# Designing a nanobody against a bacterial plasmid stabilization protein

The target is a plasmid stabilization protein from bacteria, and the sequence used here may be a single domain of it. The binding site is mostly helical, with a strand and a little loop alongside.

Target sequence: MRRSTNTRLSIVSRYYTLSAKAQRDIHSIAKQSMANFGEMQTREYVTGLKEVLGGLAINPDKGKSFTNKSDQREYCYLRYMSHVVYYRQRERDIFIIRILHRRMLPERHL

The binder is a 126-residue nanobody, with binding loops called CDR1, CDR2 and CDR3.

Starting binder: EVQLLESGGGLVQAGDSLRLSCAASGRTFSNYDTGWFRQAPGKEREFVAAIEVIIETTYYADSVKGRFTISRDNAKNTVYLQMNSLKPEDTAIYYCAALNAWVVSDPRSASSYAYWGQGTQVTVSS

Residues are numbered sequentially along each chain, not by an antibody scheme. Every structure and outcome here is computed, and nothing is measured experimentally.

At the start, the binder's CDR2 lies against target E39, T42, R43 and V46. Its CDR3 reaches the target's strand at Y16 and L18, along with helical residues Q23, I26, T47, K50 and E51. All edits are in the binder, and each mutant is made from and compared with the best design so far.

## 1. N31D/I55F

Binder N31 in CDR1 grazes target Q23, while I55 in CDR2 rests against target T42, R43 and V46. What happens when one gains a negative charge and the other an aromatic ring?

The mutant is less likely to bind, by the model, so the starting design stays. It cannot be placed reliably on the target, and either edit could be responsible.

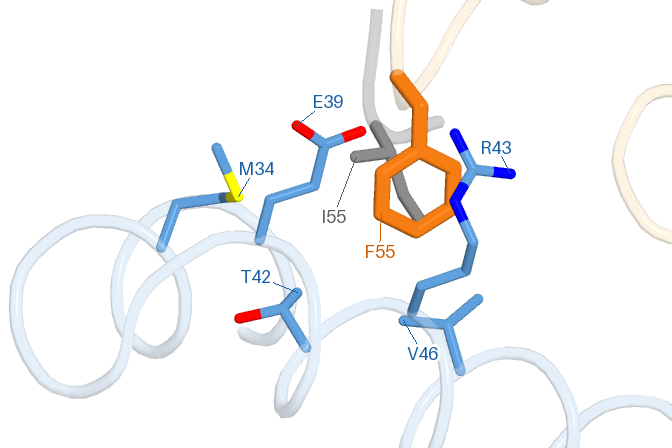
I55F near target T42, R43 and V46, with the old side chain gray, the new one orange and target residues blue. In every panel, a dashed line is a polar contact in that particular model; the text counts only contacts that most of the models share.

## 2. I55Y

Can tyrosine, as the only edit, take over from binder I55 against target T42, R43 and V46?

A weaker binder is expected, and no dependable binding position emerges. The broad, flat ring may fit this stretch of helix less well than a branched aliphatic side chain.

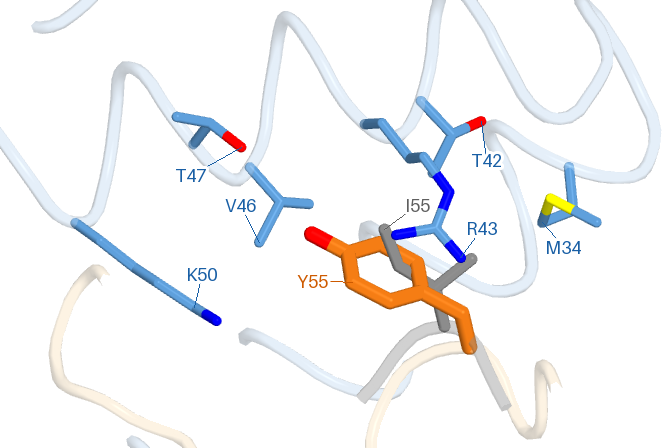
I55Y beside target T42, R43 and V46.

## 3. I55S

How does a small, polar serine fare where binder I55 meets target T42, R43 and V46?

By the model, this mutant is far less likely to bind, and its placement is uncertain. Serine probably offers too little nonpolar surface to cover V46 and the carbon stem of R43.

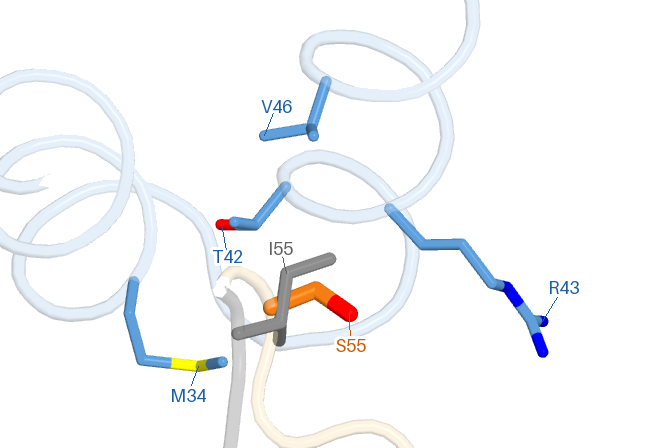
I55S with target M34, T42, R43 and V46.

## 4. V103Y

Binder V103 in CDR3 only brushes target Y16 and K50. What does a tyrosine do here?

The mutant is expected to be a much stronger binder and becomes the best design so far. Y103 lies against target Y16 and hydrogen-bonds to its backbone. The longer side chain seems to turn a marginal contact into one that offers both buried surface and a polar link to the strand.

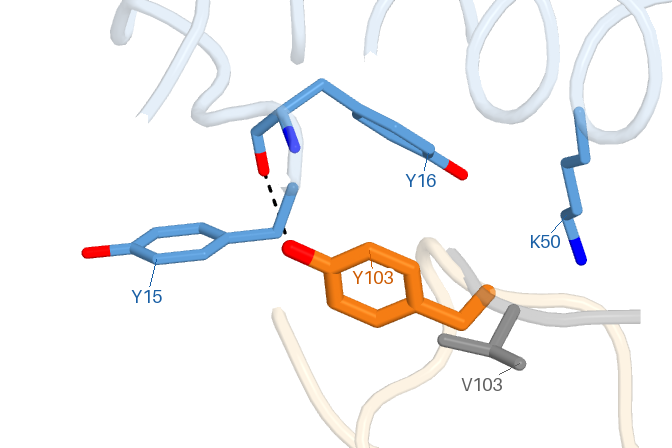
V103Y next to target Y15, Y16 and K50.

## 5. W102F/P107I

In CDR3, binder W102 hydrogen-bonds through its backbone to target Y16 and nestles among L18, Q23, I26 and H27. Binder P107 has no lasting target contact. What follows from a smaller ring at 102 and isoleucine at 107?

This pair is more likely to bind, by the model, and both edits join V103Y. F102 keeps the same contacts, and I107 makes no lasting ones. Elsewhere, the backbone of binder S30 gains a hydrogen bond to target H27 and binder I55 settles against target V46, while binder T57 loses its packing against target E39.

Phenylalanine may seat more snugly, or removing proline may relax the loop. The credit cannot be divided between them.

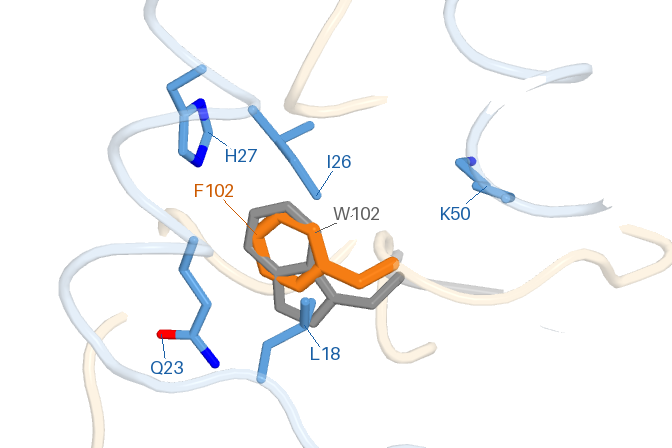
W102F among target L18, Q23, I26 and H27.

## 6. S30E/I54V

Binder S30 in CDR1 makes that backbone bond to target H27, and I54 in CDR2 lightly touches target I26, H27, A30 and V46. What if the first becomes acidic and the second shorter?

The prediction is a much weaker binder, and neither edit is kept. V54 rests on target A30, but E30 only skims H27, and binder I55 loses contact with target V46. The missing hydrogen bond and altered packing could both contribute.

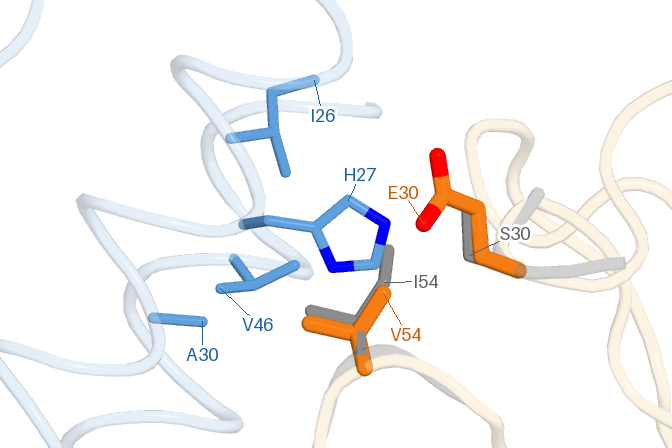
I54V and S30E near target I26, H27, A30 and V46.

## 7. T57I/V104L

Binder T57 in CDR2 hydrogen-bonds to target E39 and R43, while V104 in CDR3 leans on target K50 and E51. How do larger nonpolar side chains fare at both positions?

The mutant is about as likely to bind as before, by the model, and is not adopted. I57 trades the hydrogen bonds for packing against the same residues, and L104 keeps valine's partners. A level result for a pair does not show that each edit is neutral.

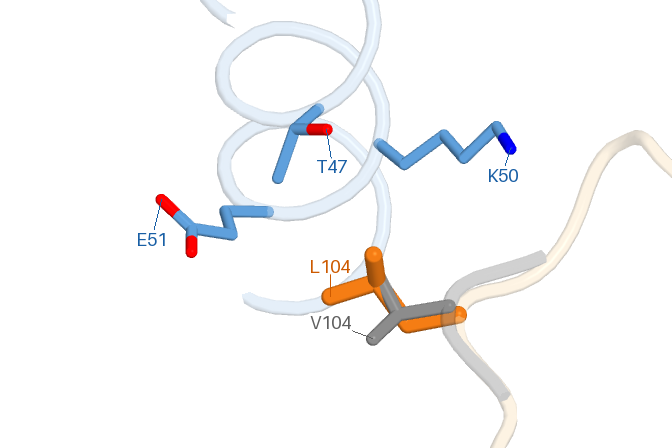
V104L beside target T47, K50 and E51.

## 8. I55W

Binder I55 now contacts target E39, T42, R43 and V46. What does tryptophan make of this spot?

It is expected to give a far weaker binder, with no trustworthy docked arrangement. Given the results for tyrosine and serine, the position appears to suit a medium-sized aliphatic side chain, with neither rings nor a small polar group standing in for it.

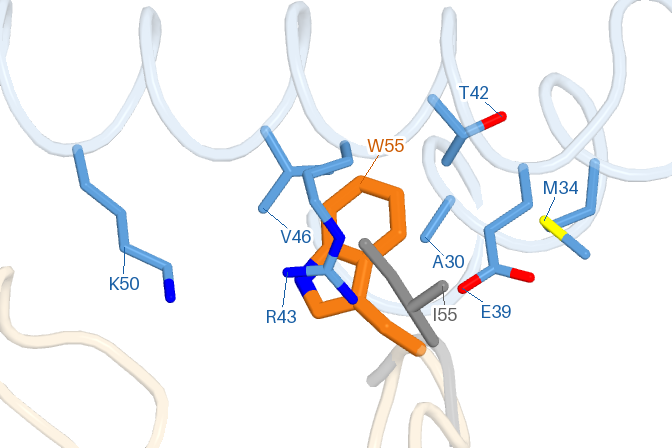
I55W laid onto the earlier design's pose, near target E39, T42, R43 and V46.

## 9. F102H

Binder F102 sits among target L18, Q23, I26 and H27, with its backbone bonded to Y16. Can histidine's ring do the same job?

Binding becomes much less likely, by the model, and the complex is not predicted with confidence. Histidine is smaller and more polar, so burying it against L18 and I26 probably costs more than it returns.

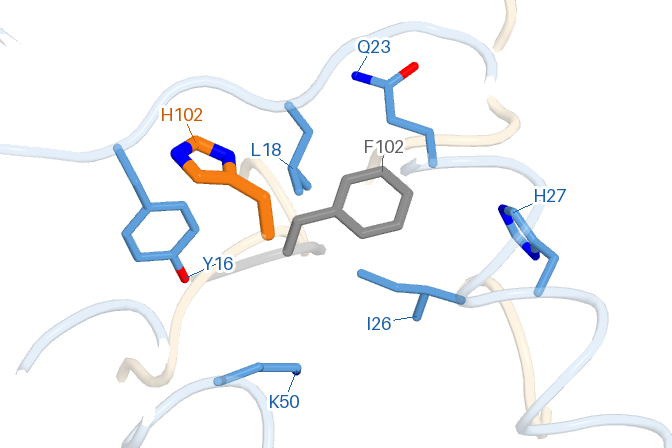
F102H laid onto the earlier design's pose, among target L18, Q23, I26 and H27.

## 10. T57I

Binder T57 hydrogen-bonds to target E39 and R43. What does isoleucine do without the accompanying V104L?

Alone, it is expected to make a weaker binder. I57 lies against both residues but has no hydroxyl to offer them. Nonpolar contact seems a poor exchange beside these charged groups, although the contacts do not explain why the pair in mutant 7 holds level.

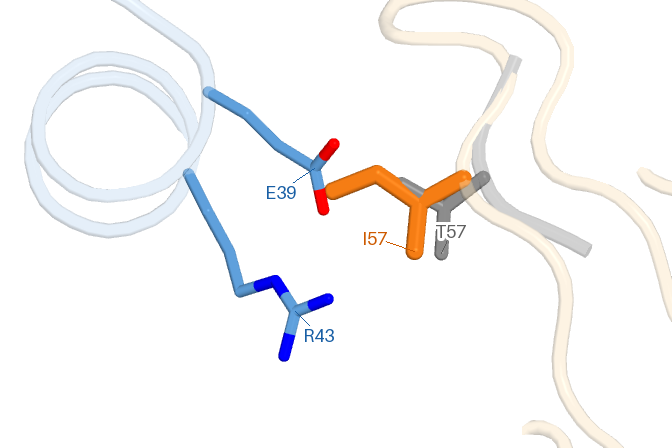
T57I facing target E39 and R43.

## 11. F102I

Binder F102 fills the space between target L18, Q23, I26 and H27. How does isoleucine, nonpolar but without a ring, compare?

This mutant is far less likely to bind, by the model, and finds no reliable position. Since tryptophan and phenylalanine are both accommodated, while histidine and isoleucine fare poorly, the site appears to need a side chain that is both aromatic and hydrophobic.

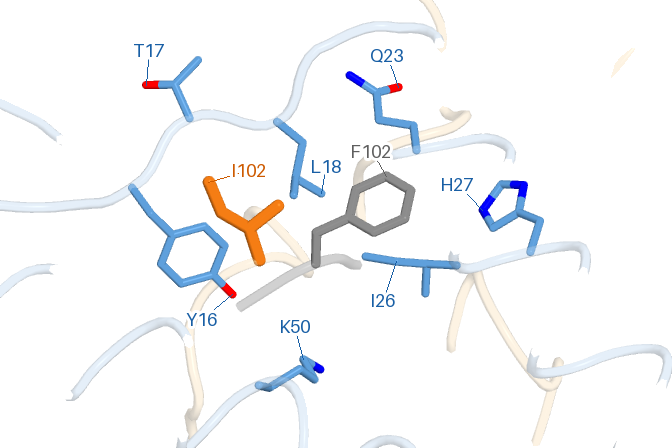
F102I with target Y16, L18, Q23, I26 and H27.

## 12. T57F

What happens when phenylalanine replaces binder T57, the hydrogen-bonding partner of target E39 and R43?

The expected result is a weaker binder. F57 touches E39 but no longer engages R43, and binder I55 loses its contact with target V46. The ring cannot replace the hydroxyl's bonds, and its bulk may also disturb the neighboring part of CDR2.

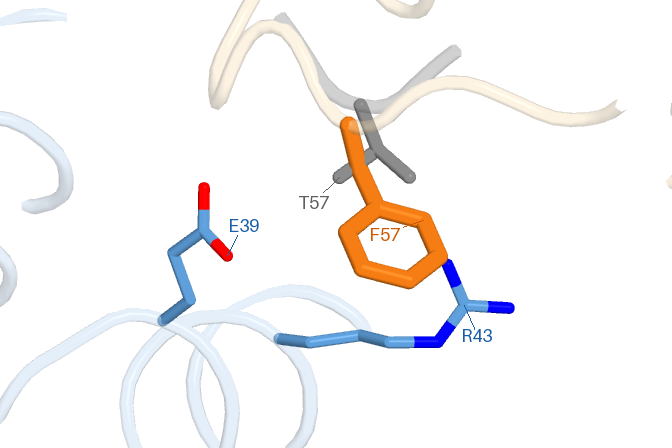
T57F next to target E39 and R43.

## 13. E52Y

Binder E52 in CDR2 forms a salt bridge with target R43 in the starting design, but has no consistent target contact in the best design so far. What does tyrosine bring?

The model makes this mutant much less likely to bind. Y52 gains a hydrogen bond to target K50, but binder S30 loses its bond to target H27 and binder I55 comes off target V46. The ring may unsettle the surrounding loops, and the edit also removes a negative charge near R43 and K50.

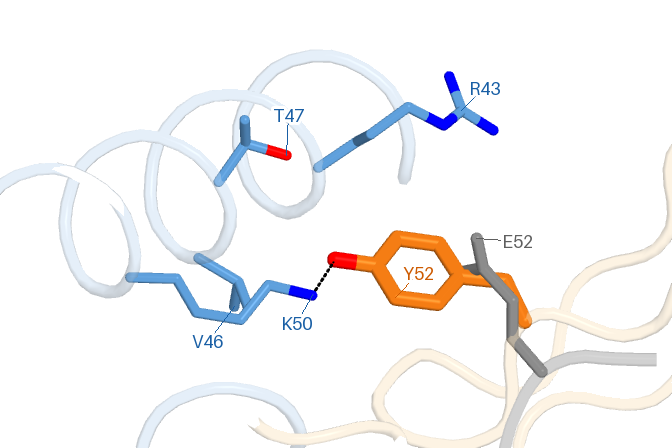
E52Y near target R43, V46, T47 and K50.

## 14. T57L

Leucine branches farther from the backbone than threonine does. How does it fare in place of binder T57, which bonds to target E39 and R43?

A far weaker binder is predicted, and its position on the target is unresolved. Like isoleucine and phenylalanine, leucine lacks the hydroxyl that appears to suit this charged pair. No contacts are available to explain its larger penalty.

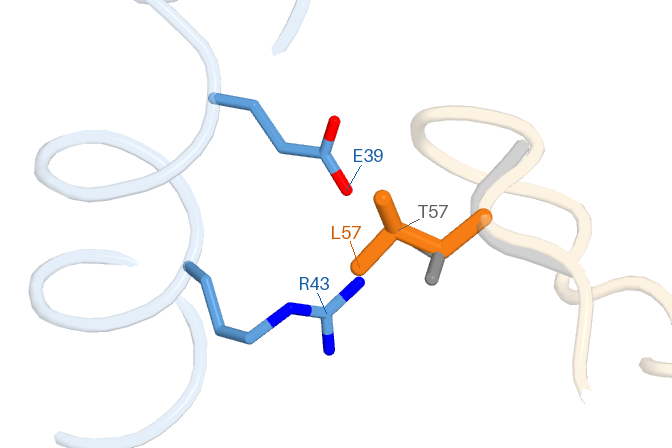
T57L laid onto the earlier design's pose, beside target E39 and R43.

## 15. Y59N

Binder Y59 in CDR2 hydrogen-bonds to target R43 at the start, but by now only grazes it. What comes of a smaller, polar asparagine?

The mutant is more likely to bind, by the model, and Y59N is carried forward with V103Y, W102F and P107I. N59 has no lasting target contact. Binder T57 regains packing against target E39, while binder I55 loses it against target V46. Removing the ring may let CDR2 settle differently, but these contacts do not clearly explain the gain.

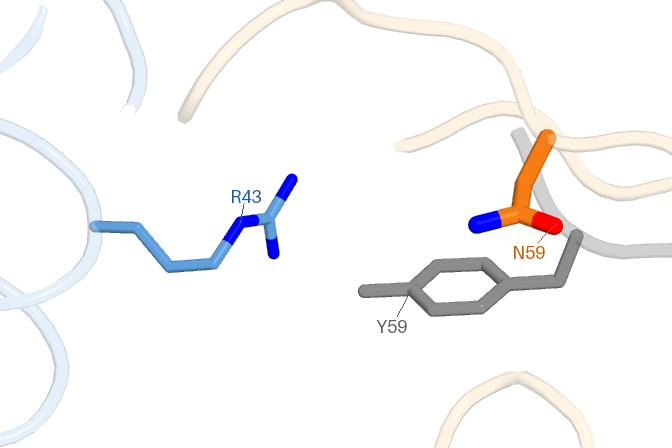
Y59N near target R43.

## 16. V104L

Binder V104 rests against target K50 and E51, and its backbone now hydrogen-bonds to target R3. What does leucine do by itself?

The mutant is expected to be neither a stronger nor a weaker binder, so valine stays. L104 keeps only the K50 contact. The position seems to tolerate either aliphatic side chain, perhaps because both can lie along lysine's carbon stem.

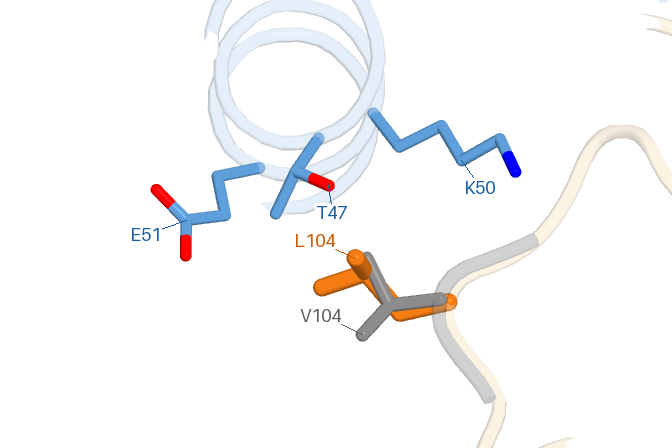
V104L with target T47, K50 and E51.

## 17. V53L

Binder V53 in CDR2 is in faint contact with target H27. What is the effect of leucine's longer reach?

By the model, the mutant is less likely to bind. L53 does press against H27, but binder N31 loses a hydrogen bond to target Q23. The added bulk may gain its contact at the expense of nearby CDR1.

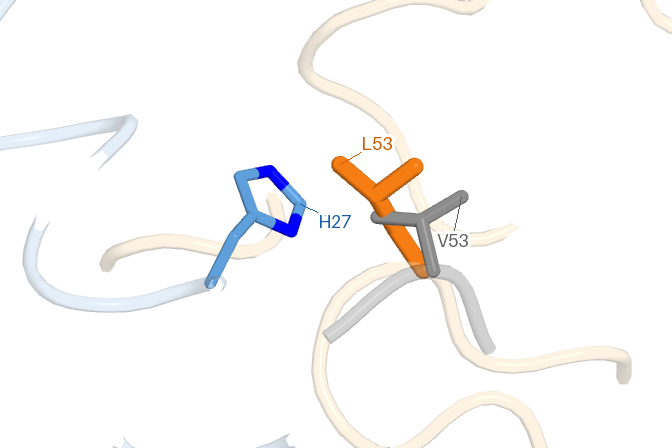
V53L beside target H27.

## 18. V53G

What if binder V53, which just reaches target H27, loses its side chain altogether?

This is expected to be a much weaker binder. G53 still grazes H27, but the nanobody shifts. Binder N31 loses its bond to target Q23, and binder Y103 bonds to the backbone of target L18 instead of Y16. Binder V104 swaps packing against target K50 for a backbone hydrogen bond to it.

Valine probably supports the loops' shape, with glycine too flexible and leucine too large.

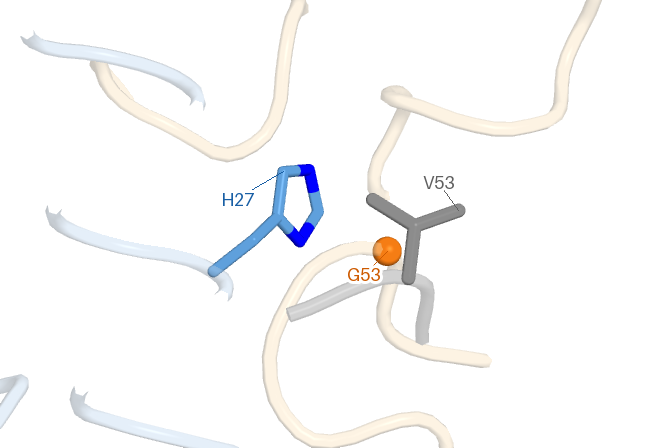
V53G beside target H27.

## 19. A101Y

Binder A101 in CDR3 hydrogen-bonds through its backbone to target K50. How does a tyrosine side chain fare here?

The mutant is far less likely to bind, by the model, and cannot be docked with any certainty. A large ring may crowd the interface next to binder F102, where alanine lets the backbone approach closely.

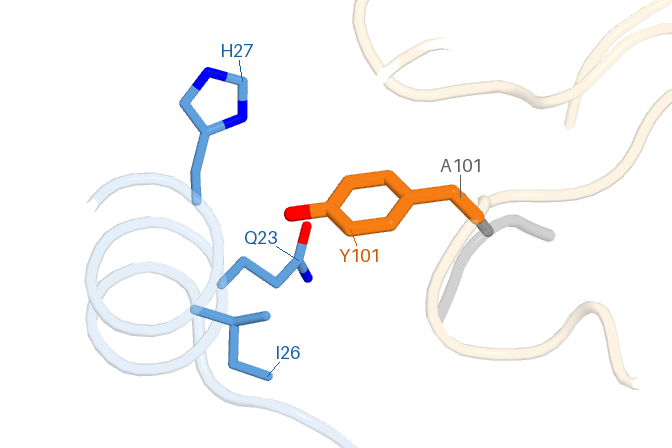
A101Y near target Q23, I26 and H27.

## The best design

The best design overall is mutant 15, which carries Y59N/W102F/V103Y/P107I. It is expected to be a much stronger binder than the starting design, and its interface is predicted with confidence.

Final binder: EVQLLESGGGLVQAGDSLRLSCAASGRTFSNYDTGWFRQAPGKEREFVAAIEVIIETTNYADSVKGRFTISRDNAKNTVYLQMNSLKPEDTAIYYCAALNAFYVSDIRSASSYAYWGQGTQVTVSS

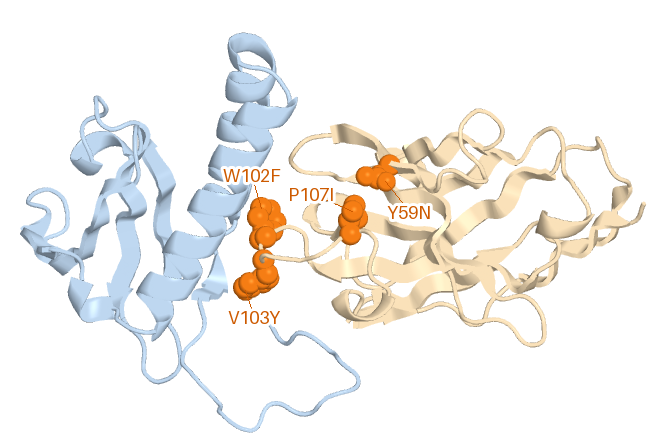
The whole final complex, with the target pale blue, the binder pale orange and side chains that differ from the start shown as orange spheres.

## What this target wants from a binder

In CDR3, the predictions favor a hydrophobic aromatic at binder position 102, set among target L18, Q23, I26 and H27, and a tyrosine at 103 against target Y16. Backbone hydrogen bonds run from binder A101 to target K50, from F102 to Y16 and from V104 to R3. Alanine is preferred to tyrosine at 101, while valine and leucine both serve at 104.

In CDR2, they favor isoleucine at 55 against target R43, with threonine at 57 and glutamate at 52, which in the final design make a hydrogen bond and a salt bridge to that arginine. Binder I54 covers target I26 and V46, valine suits 53, and asparagine is preferred to tyrosine at 59. In CDR1, binder S30 and N31 hydrogen-bond to target H27 and Q23.

The predictions argue against rings or serine at 55, nonpolar replacements at 57, histidine or isoleucine at 102, and tyrosine at 52 or 101. They also disfavor leucine or glycine at 53, and the S30E/I54V pair. An added contact is not enough by itself, as E52Y and V53L each gain one while the design loses bonds elsewhere and is predicted to bind less well.